Researcher: The target is arginine--tRNA ligase from Vibrio ishigakensis, possibly just one domain of it.

Target sequence: MNIRTLLIDKAIAAMTAAGLPADTNPAVTQSTRPQFGDYQINGAMGAAKKMKSNPRELAQKIIDNLDVSDIAEKTEIAGPGFINIHLKPEFLAQSVKAANSDAKLAVDSTHSHKPWWWITHHQTLLKKCT

Starting minibinder: PSPAEQRAINQRIIRIILVPLERLDDALERLEAKYDRFMERKDRPERNGEATPEMRARNERIIQIFYGPFEIIASMREILWDRIDELEQ

Co-folded model of the target and the binder:
């Protein structure tokens, strides 16, 4: 499971529920800094510009409709309306286990390693588990 | 190239892409720090009832100036993560 794709789907649903235009880009990205969380939802600024609204208020409406309580331990608004997603350590650990199993099955006859960008992203998991 | 060779090539390209992503995260951190300092300075008079209409108008213009760099950084980060996702397919 690609976590970024999962969060894109959840963000689109939250944006629709918050009344944002159907073509709103959720602009989900990963983060390399712990203070940004594991992922960010950044689409509130663009939407607020089009709607001539306050981007932090739109970000709050998005969070209010964002169904991530099973995977995120914390969501917060940062800067002009970025939404930081701090994933639960157990969810990250489960995702790491699933990726390791898939890598072994997919390349049982070749040299295979988890992508190093994936490893960099999950360094937060190692810190949280210790 | 074989599928395994193509995956190895893609991993090397991803390592190259992560370099500018780290620089973008550094820039975002510095920009958020500047924005937070400005917002605290702006918010204090507003909480105390000391903010005049002129102060509010000036502060709004400054906030609008901050949005440009934030939008650029967010857009570039999204483009590069989209490219990484494509390389992982």
């Amino acid at each position: 499971m690609n976590i970024r794709t999962l969060l894109i789907d959840k963000a689109i649903a939250a944006m629709t529920a918050a009344g944002l235009p159907a073509d709103t880009n959720p602009a989900v990205t990963q983060s390399t800094r712990p203070q940004f969380g594991d992922y960010q939802i950044n689409g509130a600024m663009g939407a607020a510009k089009k709607m001539k609204s306050n981007p932090r208020e739109l970000a709050q409406k998005i969070i209010d409709n964002l169904d991530v309580s099973d995977i995120a331990e914390k969501t917060e608004i940062a800067g002009p309306g970025f939404i930081n997603i701090h994933l639960k350590p157990e969810f990250l650990a489960q995702s790491v286990k699933a990726a390791n199993s898939d890598a072994k099955l997919a390349v049982d006859s070749t040299h295979s390693h988890k992508p190093w960008w994936w490893i960099t992203h999950h360094q937060t998991l190692l810190k949280k588990c210790t | 190239p074989s599928p395994a060779e193509q995956r190895a090539i893609n991993q090397r390209i991803i390592r190259i892409i992560l370099v500018p992503l780290e620089r973008l995260d550094d820039a975002l951190e510095r920009l958020e720090a500047k924005y937070d300092r400005f917002m605290e300075r702006k918010d204090r008079p507003e909480r105390n009832g000391e903010a005049t209409p002129e102060m509010r108008a000036r502060n709004e213009r400054i906030i609008q100036i901050f949005y440009g760099p934030f939008e650029i950084i967010a857009s570039m980060r999204e483009i590069l993560w989209d490219r990484i996702d494509e390389l992982e397919q």

Modeller: All the structures and binding outcomes here are computed, not measured.

Researcher: Does the binder's L28E in helix 1, with E78Y in helix 2, impair binding?

Modeller: Yes, predicted binding is impaired, so the starting design remains the running best. E28 gains a hydrogen bond to the target's Q40, but puts a charge against its F36 and F82, where leucine lay. Y78 gives up a hydrogen bond to the target's N25 and reaches R4. Either substitution could be responsible.

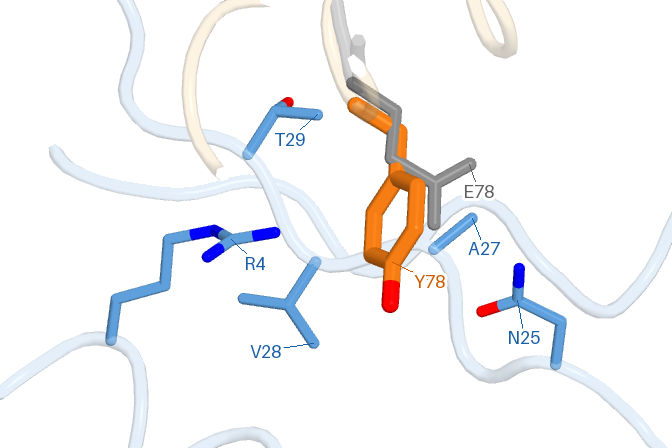
E78Y near the target's R4, N25 and A27, with the old side chain gray, the new one orange and target residues blue. Here and below, any dashes link polar atoms that lie close in one sampled model; some don't hold up in repeat predictions, and the text doesn't count them.

Researcher: Summarise the consequence of R15K, in helix 1.

Modeller: Essentially unaltered predicted binding. Arginine has no lasting contact, and lysine's new one with the target's W116 seems to add little. It is not kept.

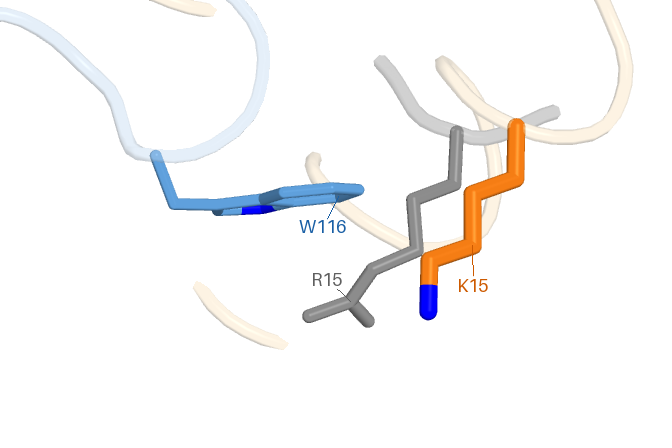
R15K beside the target's W116.

Researcher: Does E32I, in helix 1, make this a weaker binder?

Modeller: Stronger, in fact, by prediction, and it becomes the running best. Glutamate only skims the target's F36, Q40, A78 and F82, while isoleucine settles against F36 and G79. A nonpolar side chain probably suits this aromatic patch better than a charge. The binder shifts, and its E22 loses a hydrogen bond to the target's T32 and a salt bridge to R33.

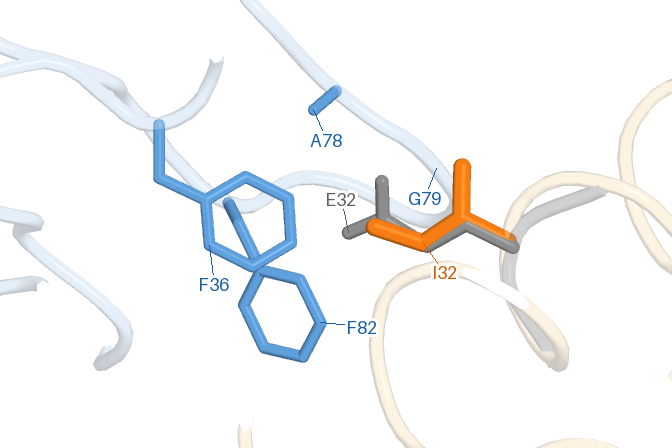
E32I by the target's F36, G79 and F82, with the old binder laid onto the new pose.

Researcher: Does L87N, late in helix 2, impair binding?

Modeller: No, predicted binding is left intact. The pose moves, but neither side chain holds a contact with the target. L87 stays.

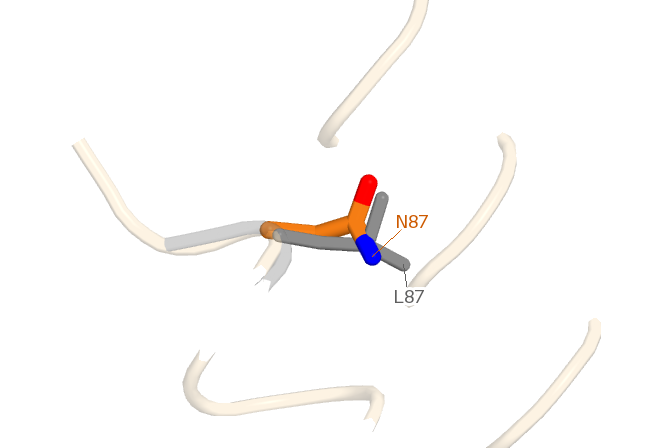
L87N, with the old binder overlaid and no target residue close enough to draw.

Researcher: What is the consequence of F70D, in helix 2?

Modeller: Greatly reduced predicted binding, so F70 stays. Its ring lies against the target's M45, P80 and F82. Aspartate has the same neighbours, but presumably covers them poorly and is costly to take out of water. The binder shifts, and its Y67 and E71 lose touch with M45.

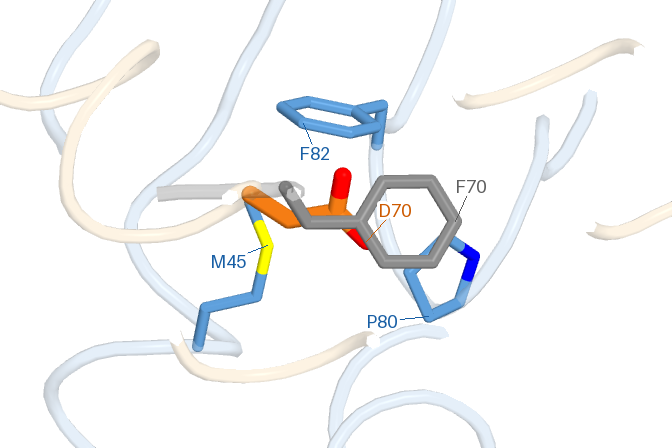
F70D against the target's M45, P80 and F82.

Researcher: Might Y35I, in helix 1, weaken the binder?

Modeller: Yes, it is predicted to be far weaker, and Y35 stays. Tyrosine rests on the target's loop at G79 and P80, whereas isoleucine only grazes G79 in a shifted pose. The ring's reach and flat face seem to matter more than being hydrophobic.

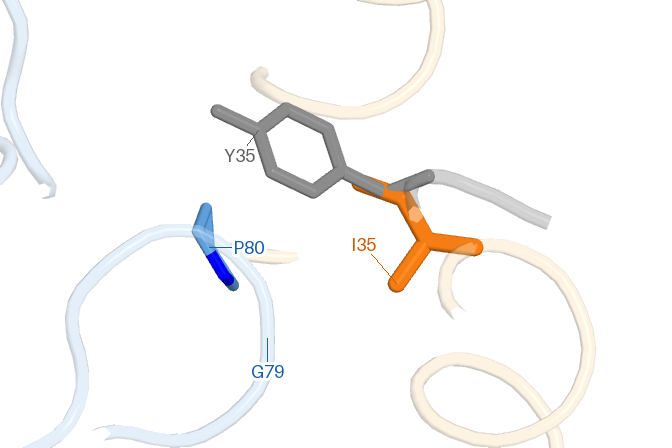
Y35I beside the target's G79 and P80.

Researcher: Does F70N with D82E, both in helix 2, impair binding?

Modeller: Yes, severely in the prediction, and neither is kept. Asparagine leaves a small polar group on the target's M45, P80 and F82, while E82 loses aspartate's salt bridge to the target's R4. The F70D mutant makes the missing ring a likely cause, but the effects cannot be separated.

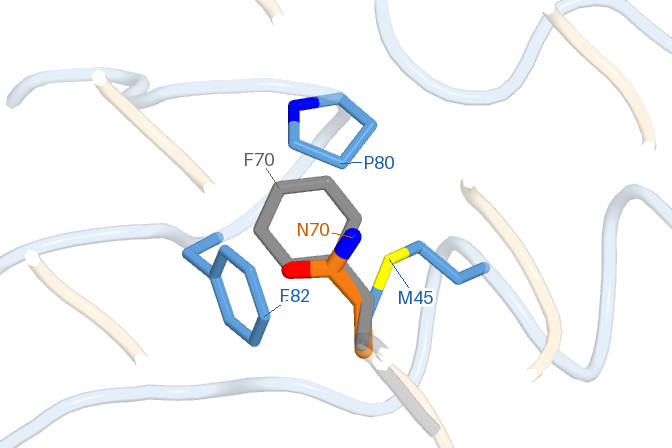
F70N by the target's M45, P80 and F82, with the old binder overlaid.

Researcher: Summarise the consequence of D82N alone.

Modeller: Predicted binding is about unchanged, and D82 stays. The salt bridge to the target's R4 becomes a hydrogen bond, so the charge appears dispensable. The pose also shifts, bringing the binder's I14, I84 and E88 onto the target's W117, which may compensate.

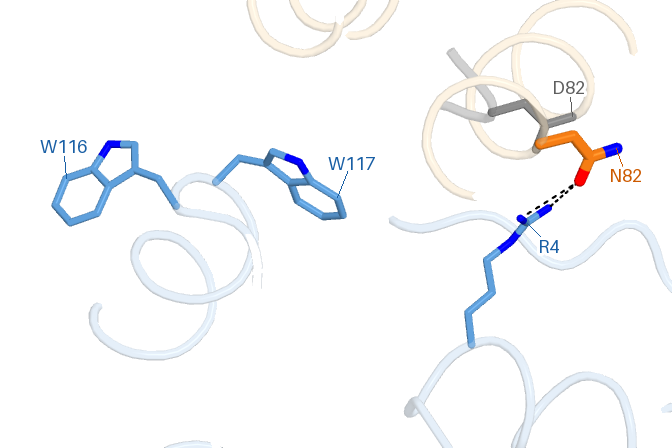
D82N near the target's R4, W116 and W117.

Researcher: Do L21M in helix 1 and E86G in helix 2 make a weaker binder?

Modeller: Yes, much weaker by prediction, and both are dropped. The contacts do not explain it: either residue at 21 just brushes the target's T32, and neither at 86 has a stable partner. Glycine can destabilise a helix, but that is conjecture here.

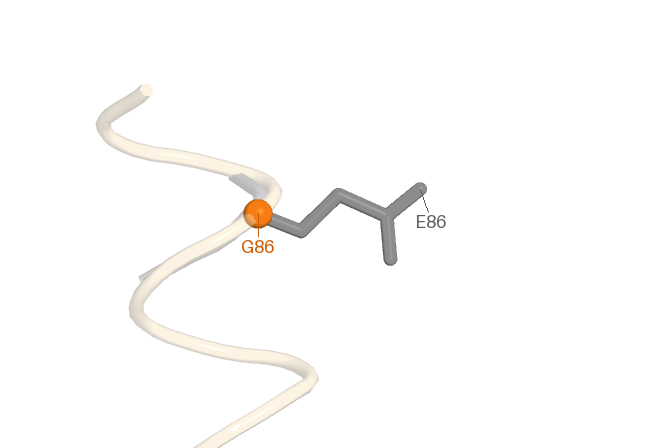
E86G, with the old binder overlaid and no target residue within drawing range.

Researcher: Does Q89K, at the binder's tail, impair binding?

Modeller: No, binding is expected to hold, despite a shift in pose. Neither residue engages the target, and Q89 stays.

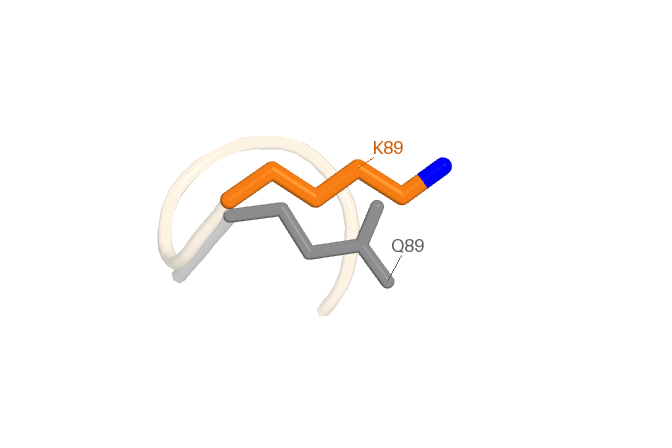
Q89K, with the old binder overlaid and no target residue near enough to show.

Researcher: What follows from L21Q in helix 1 with E88R in helix 2?

Modeller: Much the same predicted binding, so neither is adopted. Glutamine skims the target's T32 as leucine does. R88 grazes the target's Q30, where E88 has no firm contact.

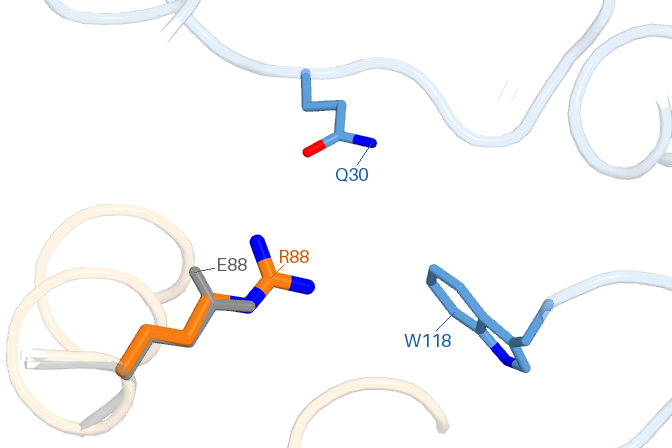
E88R near the target's Q30 and W118, with the old binder overlaid.

Researcher: I wonder whether R77K, in helix 2, weakens the binder.

Modeller: No, it is predicted to strengthen it, and joins E32I in the running best. Lysine keeps arginine's hydrogen bond to the target's Q40 and also lies against T29, so its slimmer tip may fit these strands better. The accompanying shift could contribute too: the binder's I14 and I84 meet the target's W117, and its R7 hydrogen-bonds to the backbone of the target's T110.

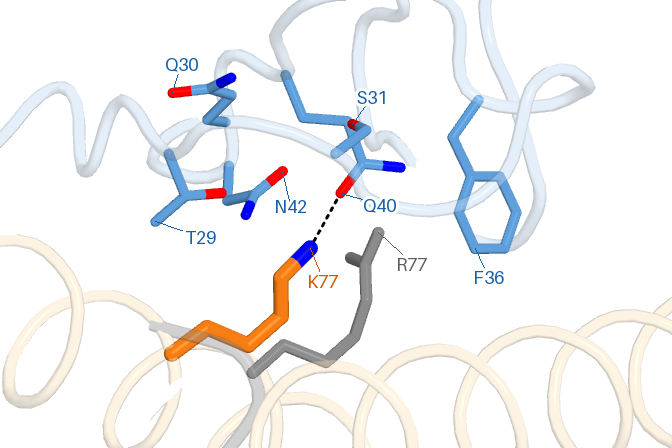
R77K among the target's T29, Q30, S31 and Q40.

Researcher: Does E22T, in helix 1, impair binding?

Modeller: No, predicted binding stays level. Glutamate leans on the target's T32, while threonine only brushes T32 and R33, suggesting that this contact counts for little. It is not kept.

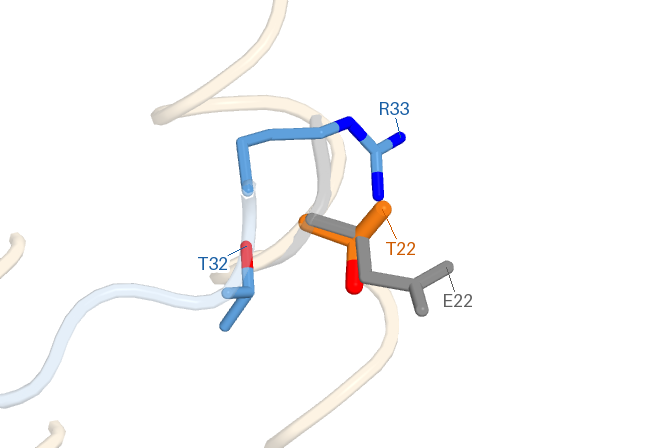
E22T by the target's T32 and R33, with the old binder overlaid.

Researcher: Summarise the consequence of L28I in helix 1 with E88M in helix 2.

Modeller: Sharply reduced predicted binding, and both are discarded. Isoleucine still meets the target's F36 and F82, though it branches differently. In the current pose E88 touches the target's P115 and W117, and methionine retains only W117. The binder's R7 also loses its hydrogen bond to the target's T110. These modest changes do not account well for so large a drop.

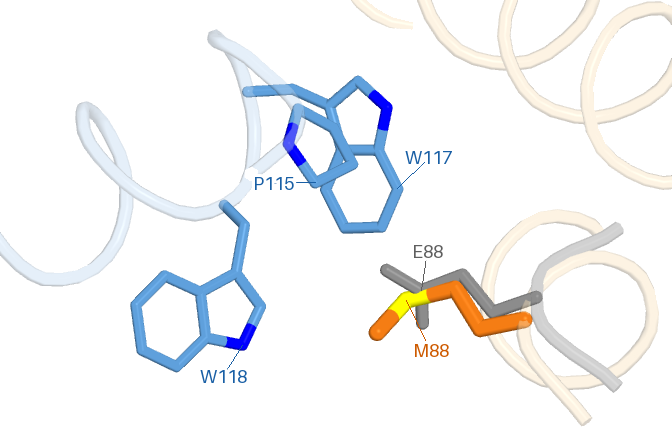
E88M beside the target's P115, W117 and W118.

Researcher: Do D25E in helix 1 and E71A in helix 2 give a weaker binder?

Modeller: Yes, a weaker one is predicted, so neither is kept. E25 preserves aspartate's hydrogen bonds to the target's T32, and the binder's E22 and E29 gain salt bridges to the target's R33. Alanine, however, forfeits the salt bridge to the target's K49. That loss is a plausible cause, though no mutant isolates it.

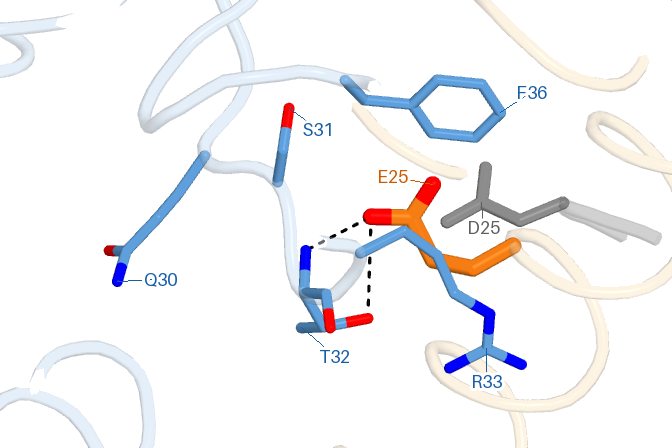
D25E near the target's T32, R33 and F36.

Researcher: Does E22R with E29L, both in helix 1, impair binding?

Modeller: No, it improves predicted binding, and both enter the running best. Leucine trades a hydrogen bond to the target's Q35 for close contact with R33, Q35 and F36, probably extending the nonpolar cover of this loop. R22 touches the target's T32 and now R33, despite sharing that arginine's positive charge.

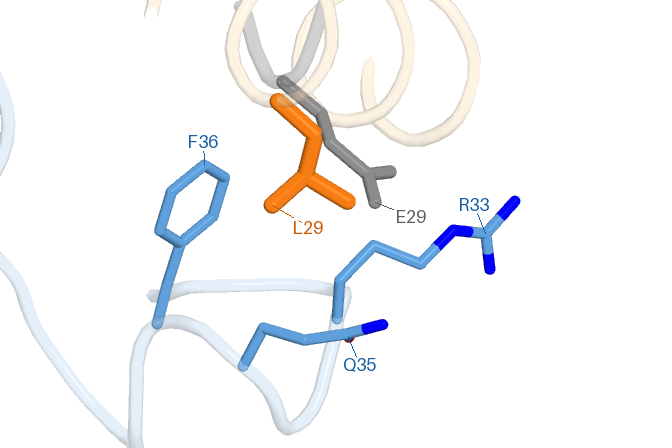
E29L against the target's R33, Q35 and F36.

Researcher: What is the consequence of D82S, in helix 2?

Modeller: Reduced predicted binding, so D82 stays. Serine swaps the salt bridge to the target's R4 for a hydrogen bond, as asparagine does without harm, so charge alone is an unlikely explanation. The smaller residue may support this region less well: the binder's W81 loses its backbone hydrogen bond to R4, and its E88 leaves the target's W117.

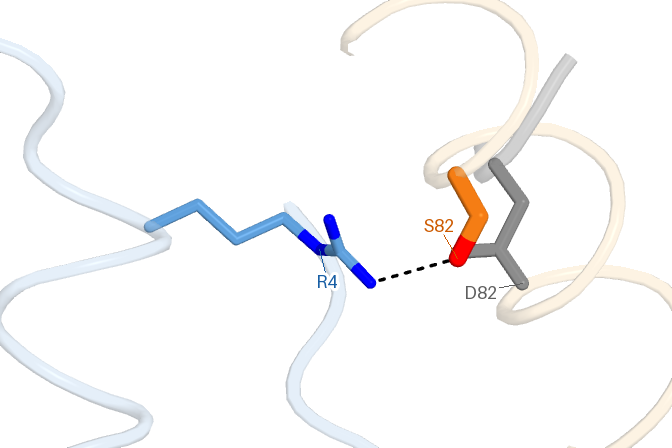
D82S beside the target's R4.

Researcher: Does reverting with R22E make a weaker binder?

Modeller: Not weaker, just equivalent in the prediction, and R22 stays. Glutamate touches the target's T32 and R33 as arginine does, without the like charge. This points to E29L as the source of the pair's gain.

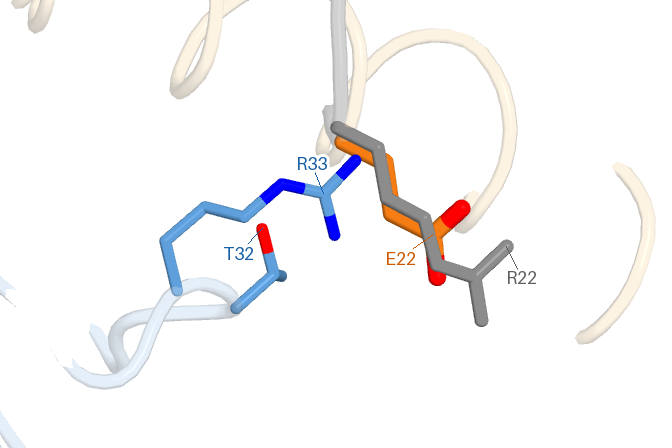
R22E next to the target's T32 and R33.

Researcher: Does E78V, in helix 2, impair binding?

Modeller: No, predicted binding is left intact, and E78 stays. Valine loses the hydrogen bond to the target's N25, keeps contact with A27 and adds T29, apparently an even exchange.

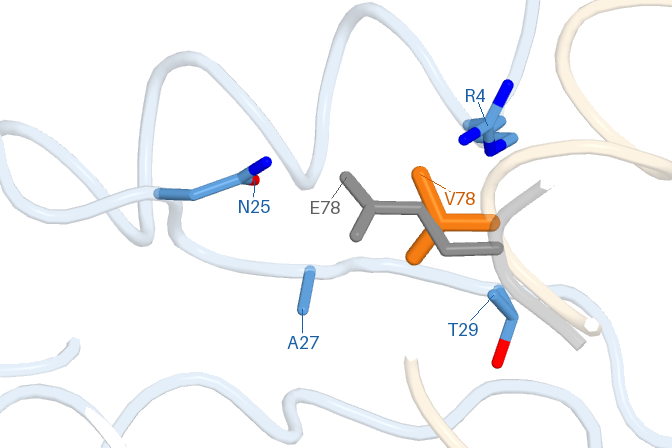
E78V near the target's N25, A27 and T29.

Researcher: Which design is best overall?

Modeller: The one carrying E22R, E29L, E32I and R77K. It has a confidently modelled interface and is predicted to bind far better than the start.

Final sequence: PSPAEQRAINQRIIRIILVPLRRLDDALLRLIAKYDRFMERKDRPERNGEATPEMRARNERIIQIFYGPFEIIASMKEILWDRIDELEQ

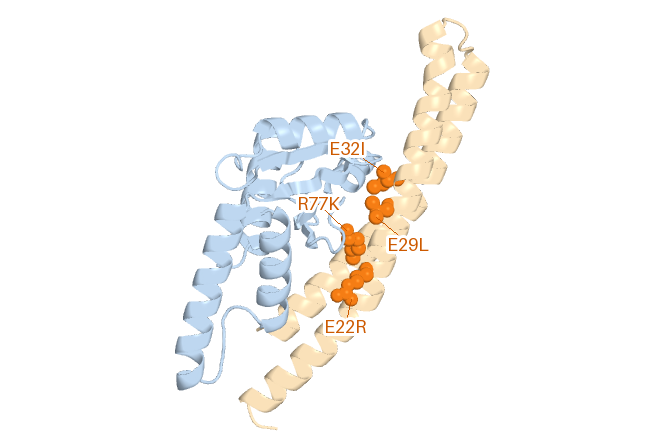
The final complex, target pale blue and binder pale orange, with side chains that differ from the start as orange spheres.

Researcher: What does this target want from a binder?

Modeller: The predictions favor nonpolar cover from helix 1, with I32 and L29 around the target's F36. They favor aromatic rings at binder position 35, over the target's G79 and P80, and at 70, over its M45, P80 and F82. Leucine at 28 is prudent, though it is only ever changed alongside another residue.

Among the binder's polar positions, they favor lysine at 77 for the target's T29 and Q40, aspartate or asparagine at 82 for its R4, and tentatively glutamate at 71 for its K49. Binder positions 15, 22, 87 and 89 tolerate the substitutions tried, and 78 accepts valine. The predictions argue against small polar residues at 70, isoleucine at 35, serine at 82 and glutamate at 29 or 32.